# A nanobody against holo-ACP synthase from Aerococcaceae

The surface of holo-ACP synthase covered by this nanobody spans a short helical stretch, neighboring strands and loops, and the C-terminal tail. The binder meets it with CDR1, CDR3 and much of its framework.

Target sequence: MQVGTDIVEIKRIEAAWQAQAKFARRILAPEELALFESYAYPRQVTFLAGRFSAKEAYGKALKTGIGTQIRFSDVCILPDSSGAPYIHRAPISQAAALSISHSRDYATATVFINLSTEEIQAHLTHWKERNKHD

Starting binder: QVQLQESGGGLVQPGGSLRLSCAASGLTITPDYMSWYRQAPGKERELVATTSKSGGSAQYADSVKGRFTISRDNAKNTVSLQMNSLKPEDTAVYYCNLFTVVRGRAVHYWGQGTQVTVSS

This is the structural model for those sequences.
């Protein structure tokens, strides 16, 4: 069983987004970007920070990190009918669970993957063969 | 009320073709994305193809590029997947998925799936 956690300052995410117009597009999957664009500005920042933190935590749970072979936009986290976040699409989704929380200044996330290290590697090898970008 | 009906699955020889179709009933909006996913036994569900509301922005999994073509009919809320040059590795249950945002809320639906089997 693998676990990853991450915490980020919301103001740092806001600054990164303001500095690069493409920042949100690099972090968010297409469906997440559509949802993000429907929000008013303050909520856009907290949504983006939460998704960034969740995807960092996901990479830590994999033990591989994220942002190189597995891009941030390869992980799609959507609200379910109750509004709670779930993994809609990712290299590993069925065995993964997450929680996202934030305060005024910080966003944090925890990801749990109920697979062994060997099982995770097998899933990632299969996913990389089917999703070769470049 | 909203129901998705997939059709067109079946058994086909390697190198053959199939055309999947998914029709949405009870839907009053045009989805932002219509997609096909597939899941083989013991594997994760994976994105096969997706297309935007405009239809000009189709994306495909690398494993199906050049062989599969997604298309949609917004007037009928129907999405299709033309699958050519089929391989045993394409054997899976194929699912239709619709996604849109309405006033800040995610609206999405899944079909029940259709079996595609590529076997000699």
């Amino acid at each position: 069983m693998q676990v990853g956690t991450d915490i980020v300052e919301i103001k740092r995410i806001e600054a990164a987004w303001q500095a690069q117009a493409k920042f949100a597009r690099r972090i968010l999957a297409p469906e997440e970007l559509a949802l993000f664009e429907s929000y008013a500005y303050p909520r856009q920042v907290t949504f983006l920070a939460g998704r960034f933190s969740a995807k960092e935590a996901y990479g830590k749970a994999l033990k591989t990190g994220i942002g190189t072979q597995i891009r941030f936009s390869d992980v799609c986290i959507l609200p379910d009918s109750s509004g709670a976040p779930y993994i809609h699409r990712a290299p590993i989704s069925q065995a993964a669970a997450l929680s996202i929380s934030h305060s005024r200044d910080y966003a944090t996330a925890t990801v749990f993957i109920n697979l062994s290290t060997e099982e995770i590697q097998a899933h990632l090898t299969h996913w990389k063969e089917r999703n070769k970008h470049d | 009320q909203v129901q998705l009906q997939e059709s067109g699955g079946g058994l086909v020889q390697p190198g053959g073709s199939l055309r999947l179709s998914c029709a949405a009933s009870g839907l009053t909006i045009t989805p932002d994305y219509m997609s096909w996913y597939r899941q083989a036994p013991g594997k994760e569900r994976e994105l096969v193809a997706t297309t935007s509301k405009s239809g000009g922005s189709a994306q495909y999994a690398d494993s199906v590029k050049g062989r599969f073509t997604i298309s949609r009919d917004n007037a009928k809320n129907t999405v299709s997947l033309q699958m050519n040059s089929l391989k045993p590795e394409d054997t899976a249950v194929y699912y239709c998925n619709l996604f849109t945002v309405v006033r800040g809320r995610a609206v999405h639906y899944w079909g029940q799936g259709t079996q595609v089997t590529v076997s000699s």

Numbering is sequential along each chain and follows no antibody scheme. All structures and effects on binding are estimates from structure prediction, not measurements. Each step applies swaps to the baseline, the best binder so far.

## A58T/H108N

A58T/H108N probably impairs binding severely. In CDR3, His108 lies against target Tyr86 and hydrogen-bonds to the backbone of target Pro79, while Ala58 in CDR2 has no steady partner. The variant yields no reliable pose, and neither swap can be singled out.

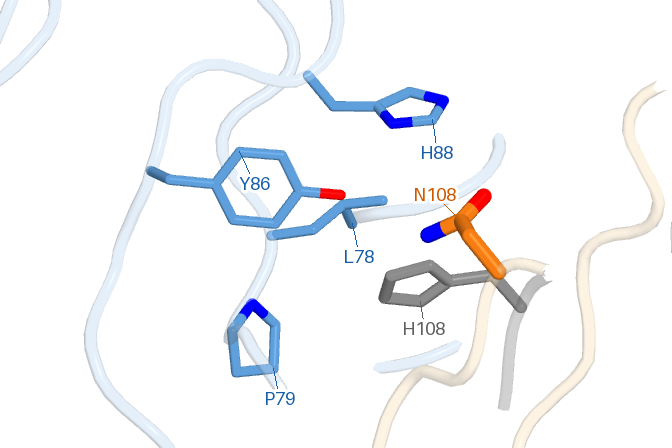
H108N overlaid on the baseline pose near target Leu78, Pro79, Tyr86 and His88, with the old side chain gray, the new orange and target residues blue. Throughout, dashed lines are the polar contacts of just the one model drawn; the description keeps to bonds found in a majority of the models.

## Y33E

Y33E is predicted to be highly unfavorable for binding. The CDR1 ring of Tyr33 rests on target Pro30 and Glu31. Glutamate would replace it with a negative charge beside another, which may explain why no dependable complex emerges.

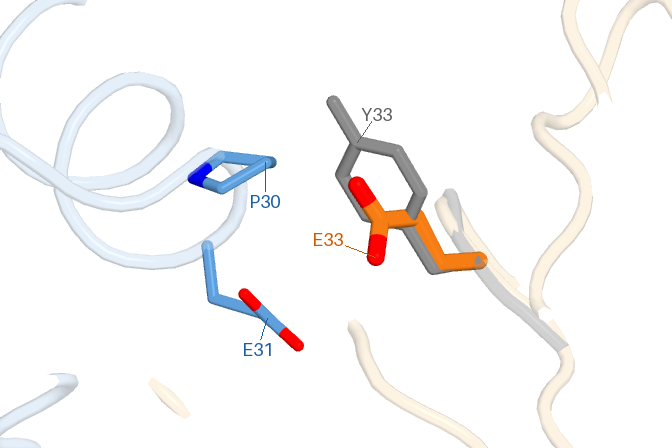
Y33E overlaid on the baseline pose beside target Pro30 and Glu31.

## Y33F/A58T

The Y33F/A58T form of the binder is predicted to grip the target far less tightly, and its placement is uncertain. Phenylalanine retains the ring that meets target Pro30 and Glu31, and Ala58 has no regular contact to lose, so the contacts leave this unexplained.

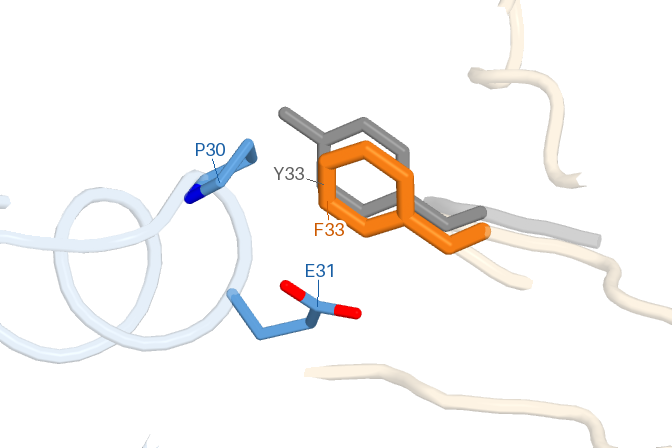
Y33F beside target Pro30 and Glu31.

## Y33R

Y33R is expected to weaken binding greatly. Arginine could in principle pair with target Glu31, yet no credible pose results. With both charges faring badly, ring packing on target Pro30 seems to matter more than charge complementarity.

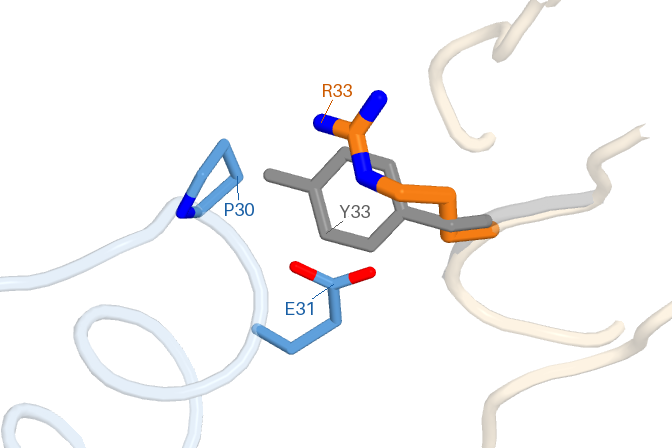
Y33R overlaid on the baseline pose next to target Pro30 and Glu31.

## S52R/F99L

Assuming the binder acquires S52R/F99L, the modelled complex will be much less stable. Phe99 in CDR3 lies on target Glu31 and Leu78, whereas Ser52 in CDR2 makes no lasting contact. Either the lost ring or the added arginine could leave the pose unresolved.

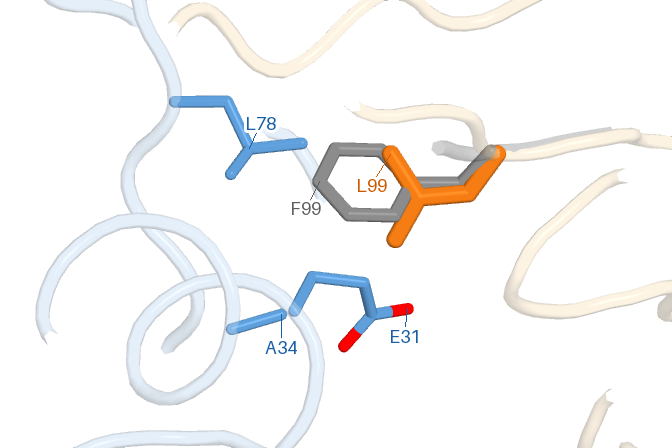
F99L overlaid on the baseline pose among target Glu31, Ala34 and Leu78.

## N97D/V101I

N97D/V101I probably does serious harm to binding. In CDR3, Asn97 grazes target His88, and Val101 fits against target Ala34 and Leu35. Although both swaps are modest, adding a charge and a methylene respectively, the model cannot place the variant with confidence.

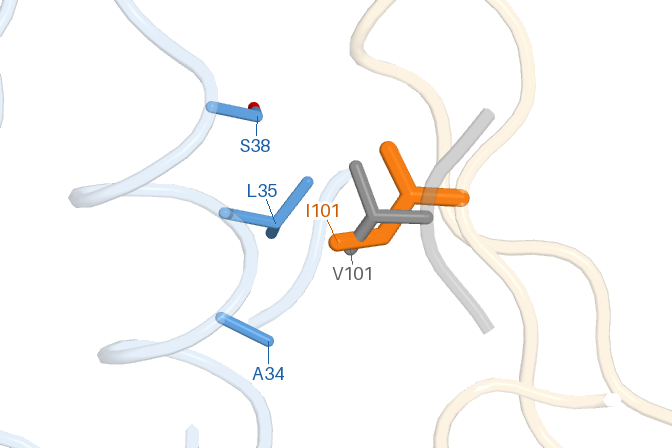
V101I near target Ala34, Leu35 and Ser38.

## G104N/R105G

G104N/R105G is computed to be very unfavorable for binding. At the CDR3 tip, both original residues brush target Leu35, and Gly104 also skims target Ser38 and Tyr39. Such light contacts hardly account for the absence of a reliable pose; moving the glycine may disturb the turn.

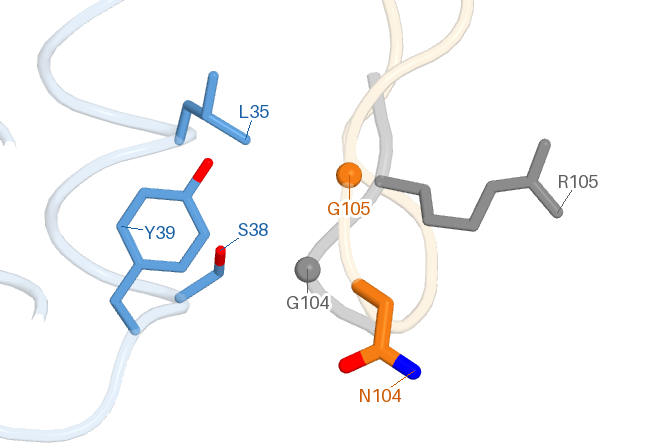
G104N/R105G near target Leu35, Ser38 and Tyr39.

## T100F/H108N

The T100F/H108N form is predicted to grip the target more tightly, and it becomes the baseline. Position 100 in CDR3 has no steady contact before or after. Asn108 gives up the histidine's hydrogen bond and only brushes target Leu78, Tyr86 and His88. Elsewhere, the binder's Gly104 backbone gains a hydrogen bond to target Tyr39, while its Glu44 leaves target His123. The loop may settle differently, but neither swap can take the credit alone.

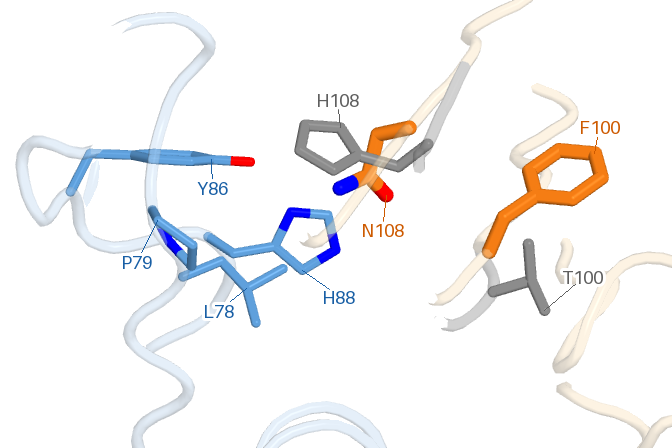
T100F/H108N with target Leu78, Pro79, Tyr86 and His88.

## Y33E on the T100F/H108N baseline

Y33E is expected to weaken binding sharply here too. The ring's contact with target Pro30 and Glu31 is again exchanged for a potentially repulsive carboxylate, and no trustworthy pose appears.

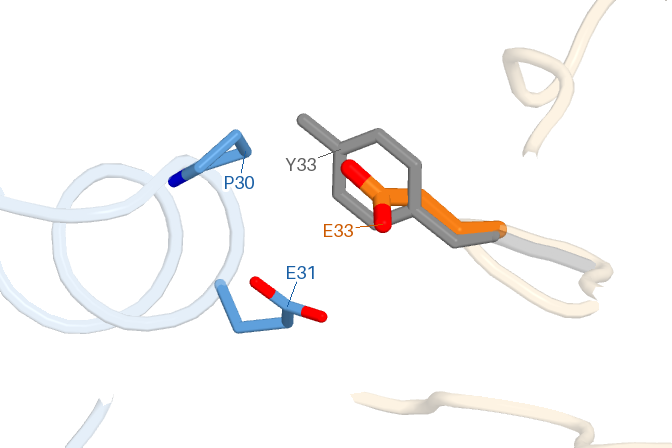
Y33E overlaid on the baseline pose by target Pro30 and Glu31.

## N97I

If the binder acquires N97I, the predicted complex will be far less stable. The slight contact with target His88 disappears, and the binder adopts a different pose. Asparagine may help organize the base of CDR3 in a way that a branched, nonpolar residue cannot.

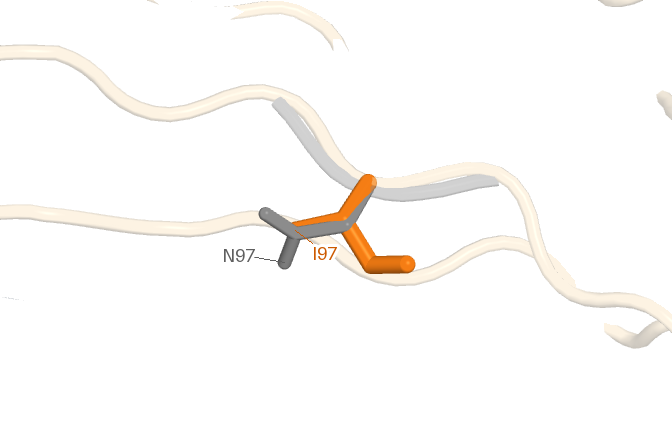
N97I with the old binder overlaid on the new pose, where no target residue is close enough to draw.

## N108W

N108W probably impairs binding substantially. Where asparagine makes only glancing contact, tryptophan presses on target Leu78, Pro79 and Tyr86. Meanwhile, framework Asp62 loses its hydrogen bond to the backbone of target Lys132. The bulky indole may prevent the rest of the binder from seating well.

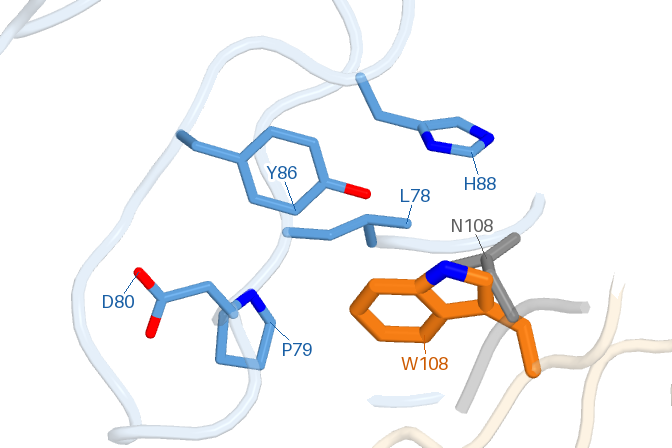
N108W among target Leu78, Pro79, Asp80, Tyr86 and His88.

## Y33G/A106I

Y33G/A106I is modelled as strongly unfavorable for binding, with no convincing pose. Glycine removes the ring from target Pro30 and Glu31, while isoleucine may crowd the space that CDR3 Ala106 occupies against target Leu35, Leu78 and Pro79. Either could suffice.

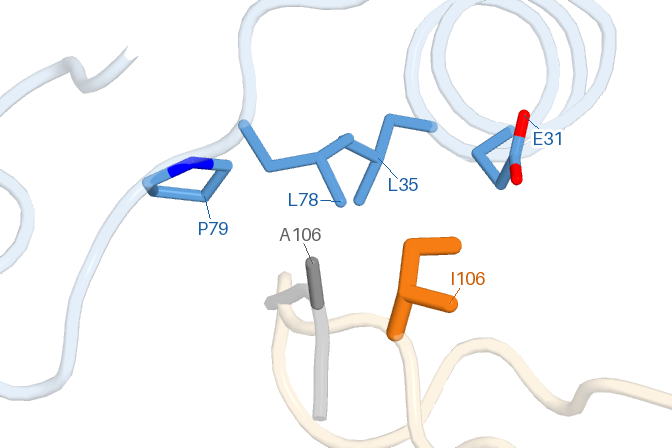
A106I among target Glu31, Leu35, Leu78 and Pro79.

## G104L/A106E

The G104L/A106E form is expected to hold the target much less tightly, and its position is poorly defined. Leucine could restrict the backbone that bonds to target Tyr39. Glutamate would bring a charge to the nonpolar patch of target Leu35, Leu78 and Pro79.

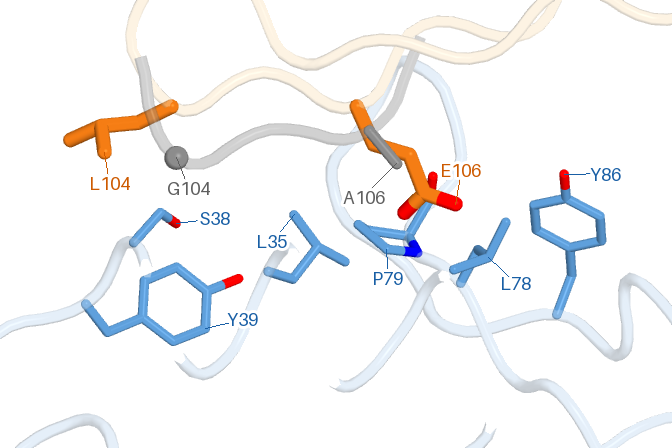
G104L/A106E overlaid on the baseline pose near target Leu35, Tyr39, Leu78 and Pro79.

## Y33F

Y33F is expected to improve binding, and it joins T100F/H108N in the baseline. Phenylalanine covers target Pro30 and Glu31 just as tyrosine does, suggesting that the hydroxyl is dispensable and perhaps costly to bury. The earlier loss with Y33F/A58T may therefore reflect A58T or the different CDR3.

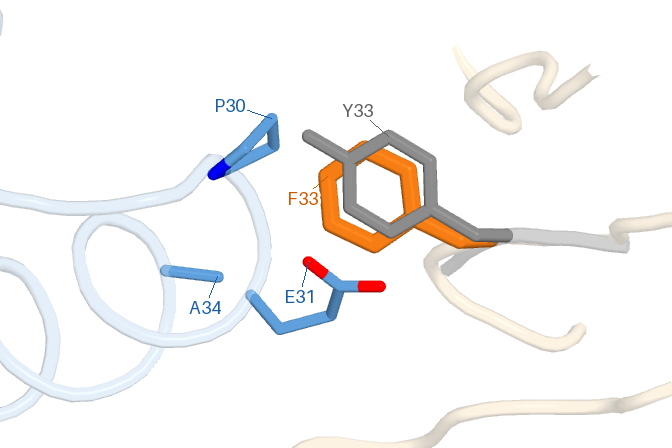
Y33F beside target Pro30, Glu31 and Ala34.

## F99L

Assuming the binder acquires F99L, the computed complex will be less stable. Leucine still reaches target Glu31 and Leu78, but the surrounding contacts rearrange. Binder Phe33 and Arg105 gain target Ala34 and Gly83, respectively. Binder Ala106 trades its packing on target Leu35 and Pro79 for a backbone hydrogen bond to Pro79, and framework Trp110 leaves target His88. The larger ring appears to support these neighbors better.

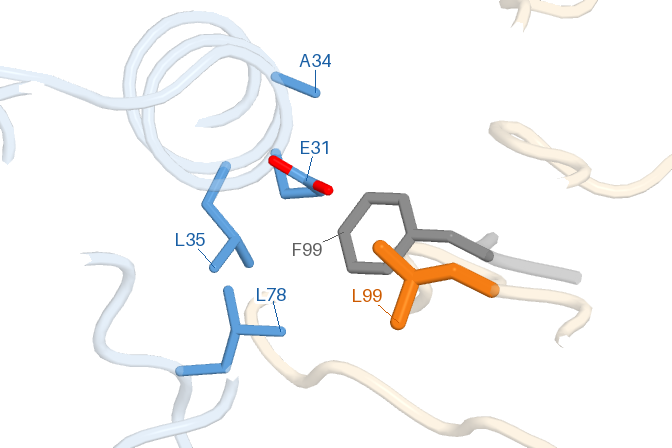
F99L among target Glu31, Ala34, Leu35 and Leu78.

## F33M/N97D

F33M/N97D probably impairs binding. Methionine maintains contact with target Pro30 and Glu31, though without a flat ring. Asp97 replaces a light touch on target His88 with a negative charge near target Glu31. Repulsion is a plausible cause, but the swaps are not separated.

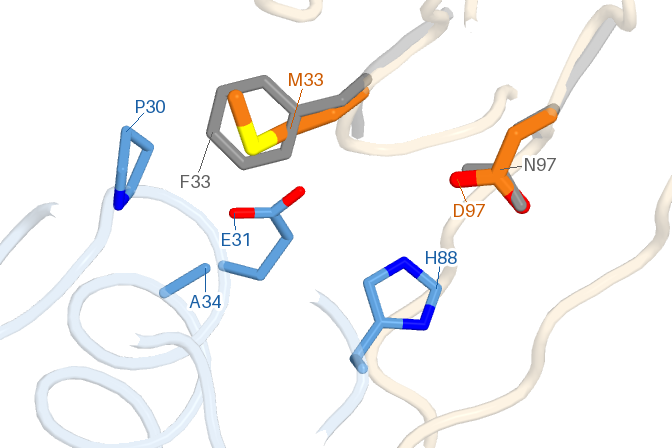
F33M/N97D with target Pro30, Glu31, Ala34 and His88.

## F33V/G104W

F33V/G104W is predicted to be highly unfavorable for binding. The pose shifts: Val33 sits on target Ala34 and Leu35 instead of Pro30 and Glu31, and Trp104 grazes target Ser82 and Gly83, away from the glycine's site by target Tyr39. Binder Asp32 gains target Leu35 and Ser38, but framework Tyr37 exchanges its hydrogen bond to target Arg89 for one to Glu31, and binder Lys43 leaves target His126. Either size change might displace the binder.

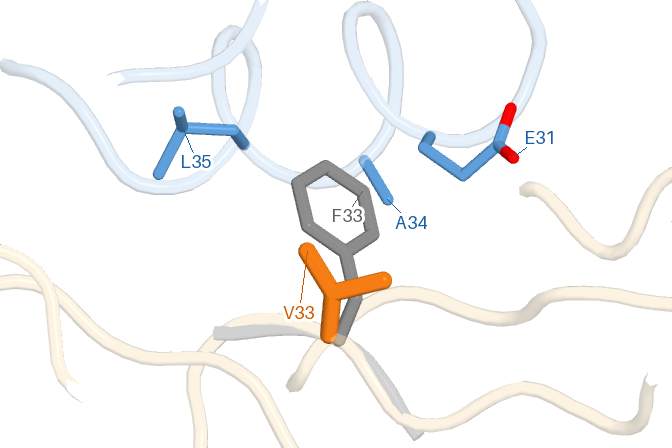
F33V with the old binder overlaid on the new pose, near target Glu31, Ala34 and Leu35.

## The resulting design

The best design is Y33F/T100F/H108N, which has a confidently modelled interface and is predicted to bind far better than the starting nanobody.

Final binder: QVQLQESGGGLVQPGGSLRLSCAASGLTITPDFMSWYRQAPGKERELVATTSKSGGSAQYADSVKGRFTISRDNAKNTVSLQMNSLKPEDTAVYYCNLFFVVRGRAVNYWGQGTQVTVSS

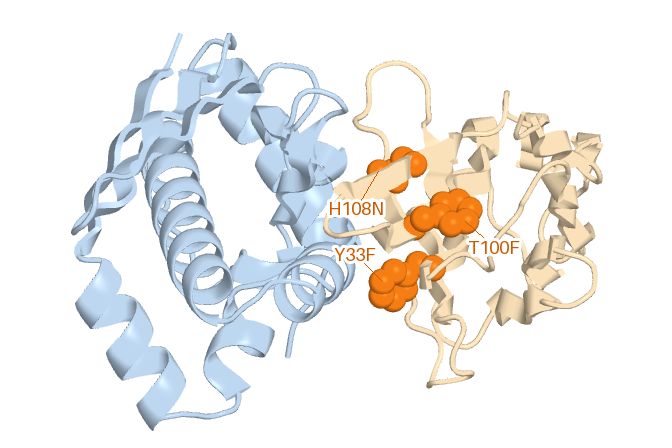
The final complex, with the target pale blue, the binder pale orange and side chains that differ from the start as orange spheres.

## What this target asks of a binder

The predictions favor phenylalanine at binder position 33, over target Pro30 and Glu31, and at 99, against target Glu31 and Leu78. The best design keeps small nonpolar residues nearby: Val101 on target Ala34 and Leu35, and Ala106 on target Leu35 and Pro79. It also retains Asn97, Gly104 and Arg105, the last bonding to the backbone of target Ser81. Phe100 and Asn108 are supported only as a pair.

The framework supplies a largely polar network that no swap tests directly. Binder Tyr37 hydrogen-bonds to target His88 and Arg89, Glu44 to target Ser93 and Gln94, and Asp62 to the backbone of target Lys132. Binder Glu46 forms a salt bridge with target Arg130, and Trp110 rests on target His88.

The predictions argue against charge at binder position 33, isoleucine at 97, leucine at 99 and tryptophan at 108. Aspartate at 97 and larger residues at 104 or 106 also look risky, though they appear only in paired swaps. On this surface, preserving the fit of the whole binder seems to count for more than adding contact at one position.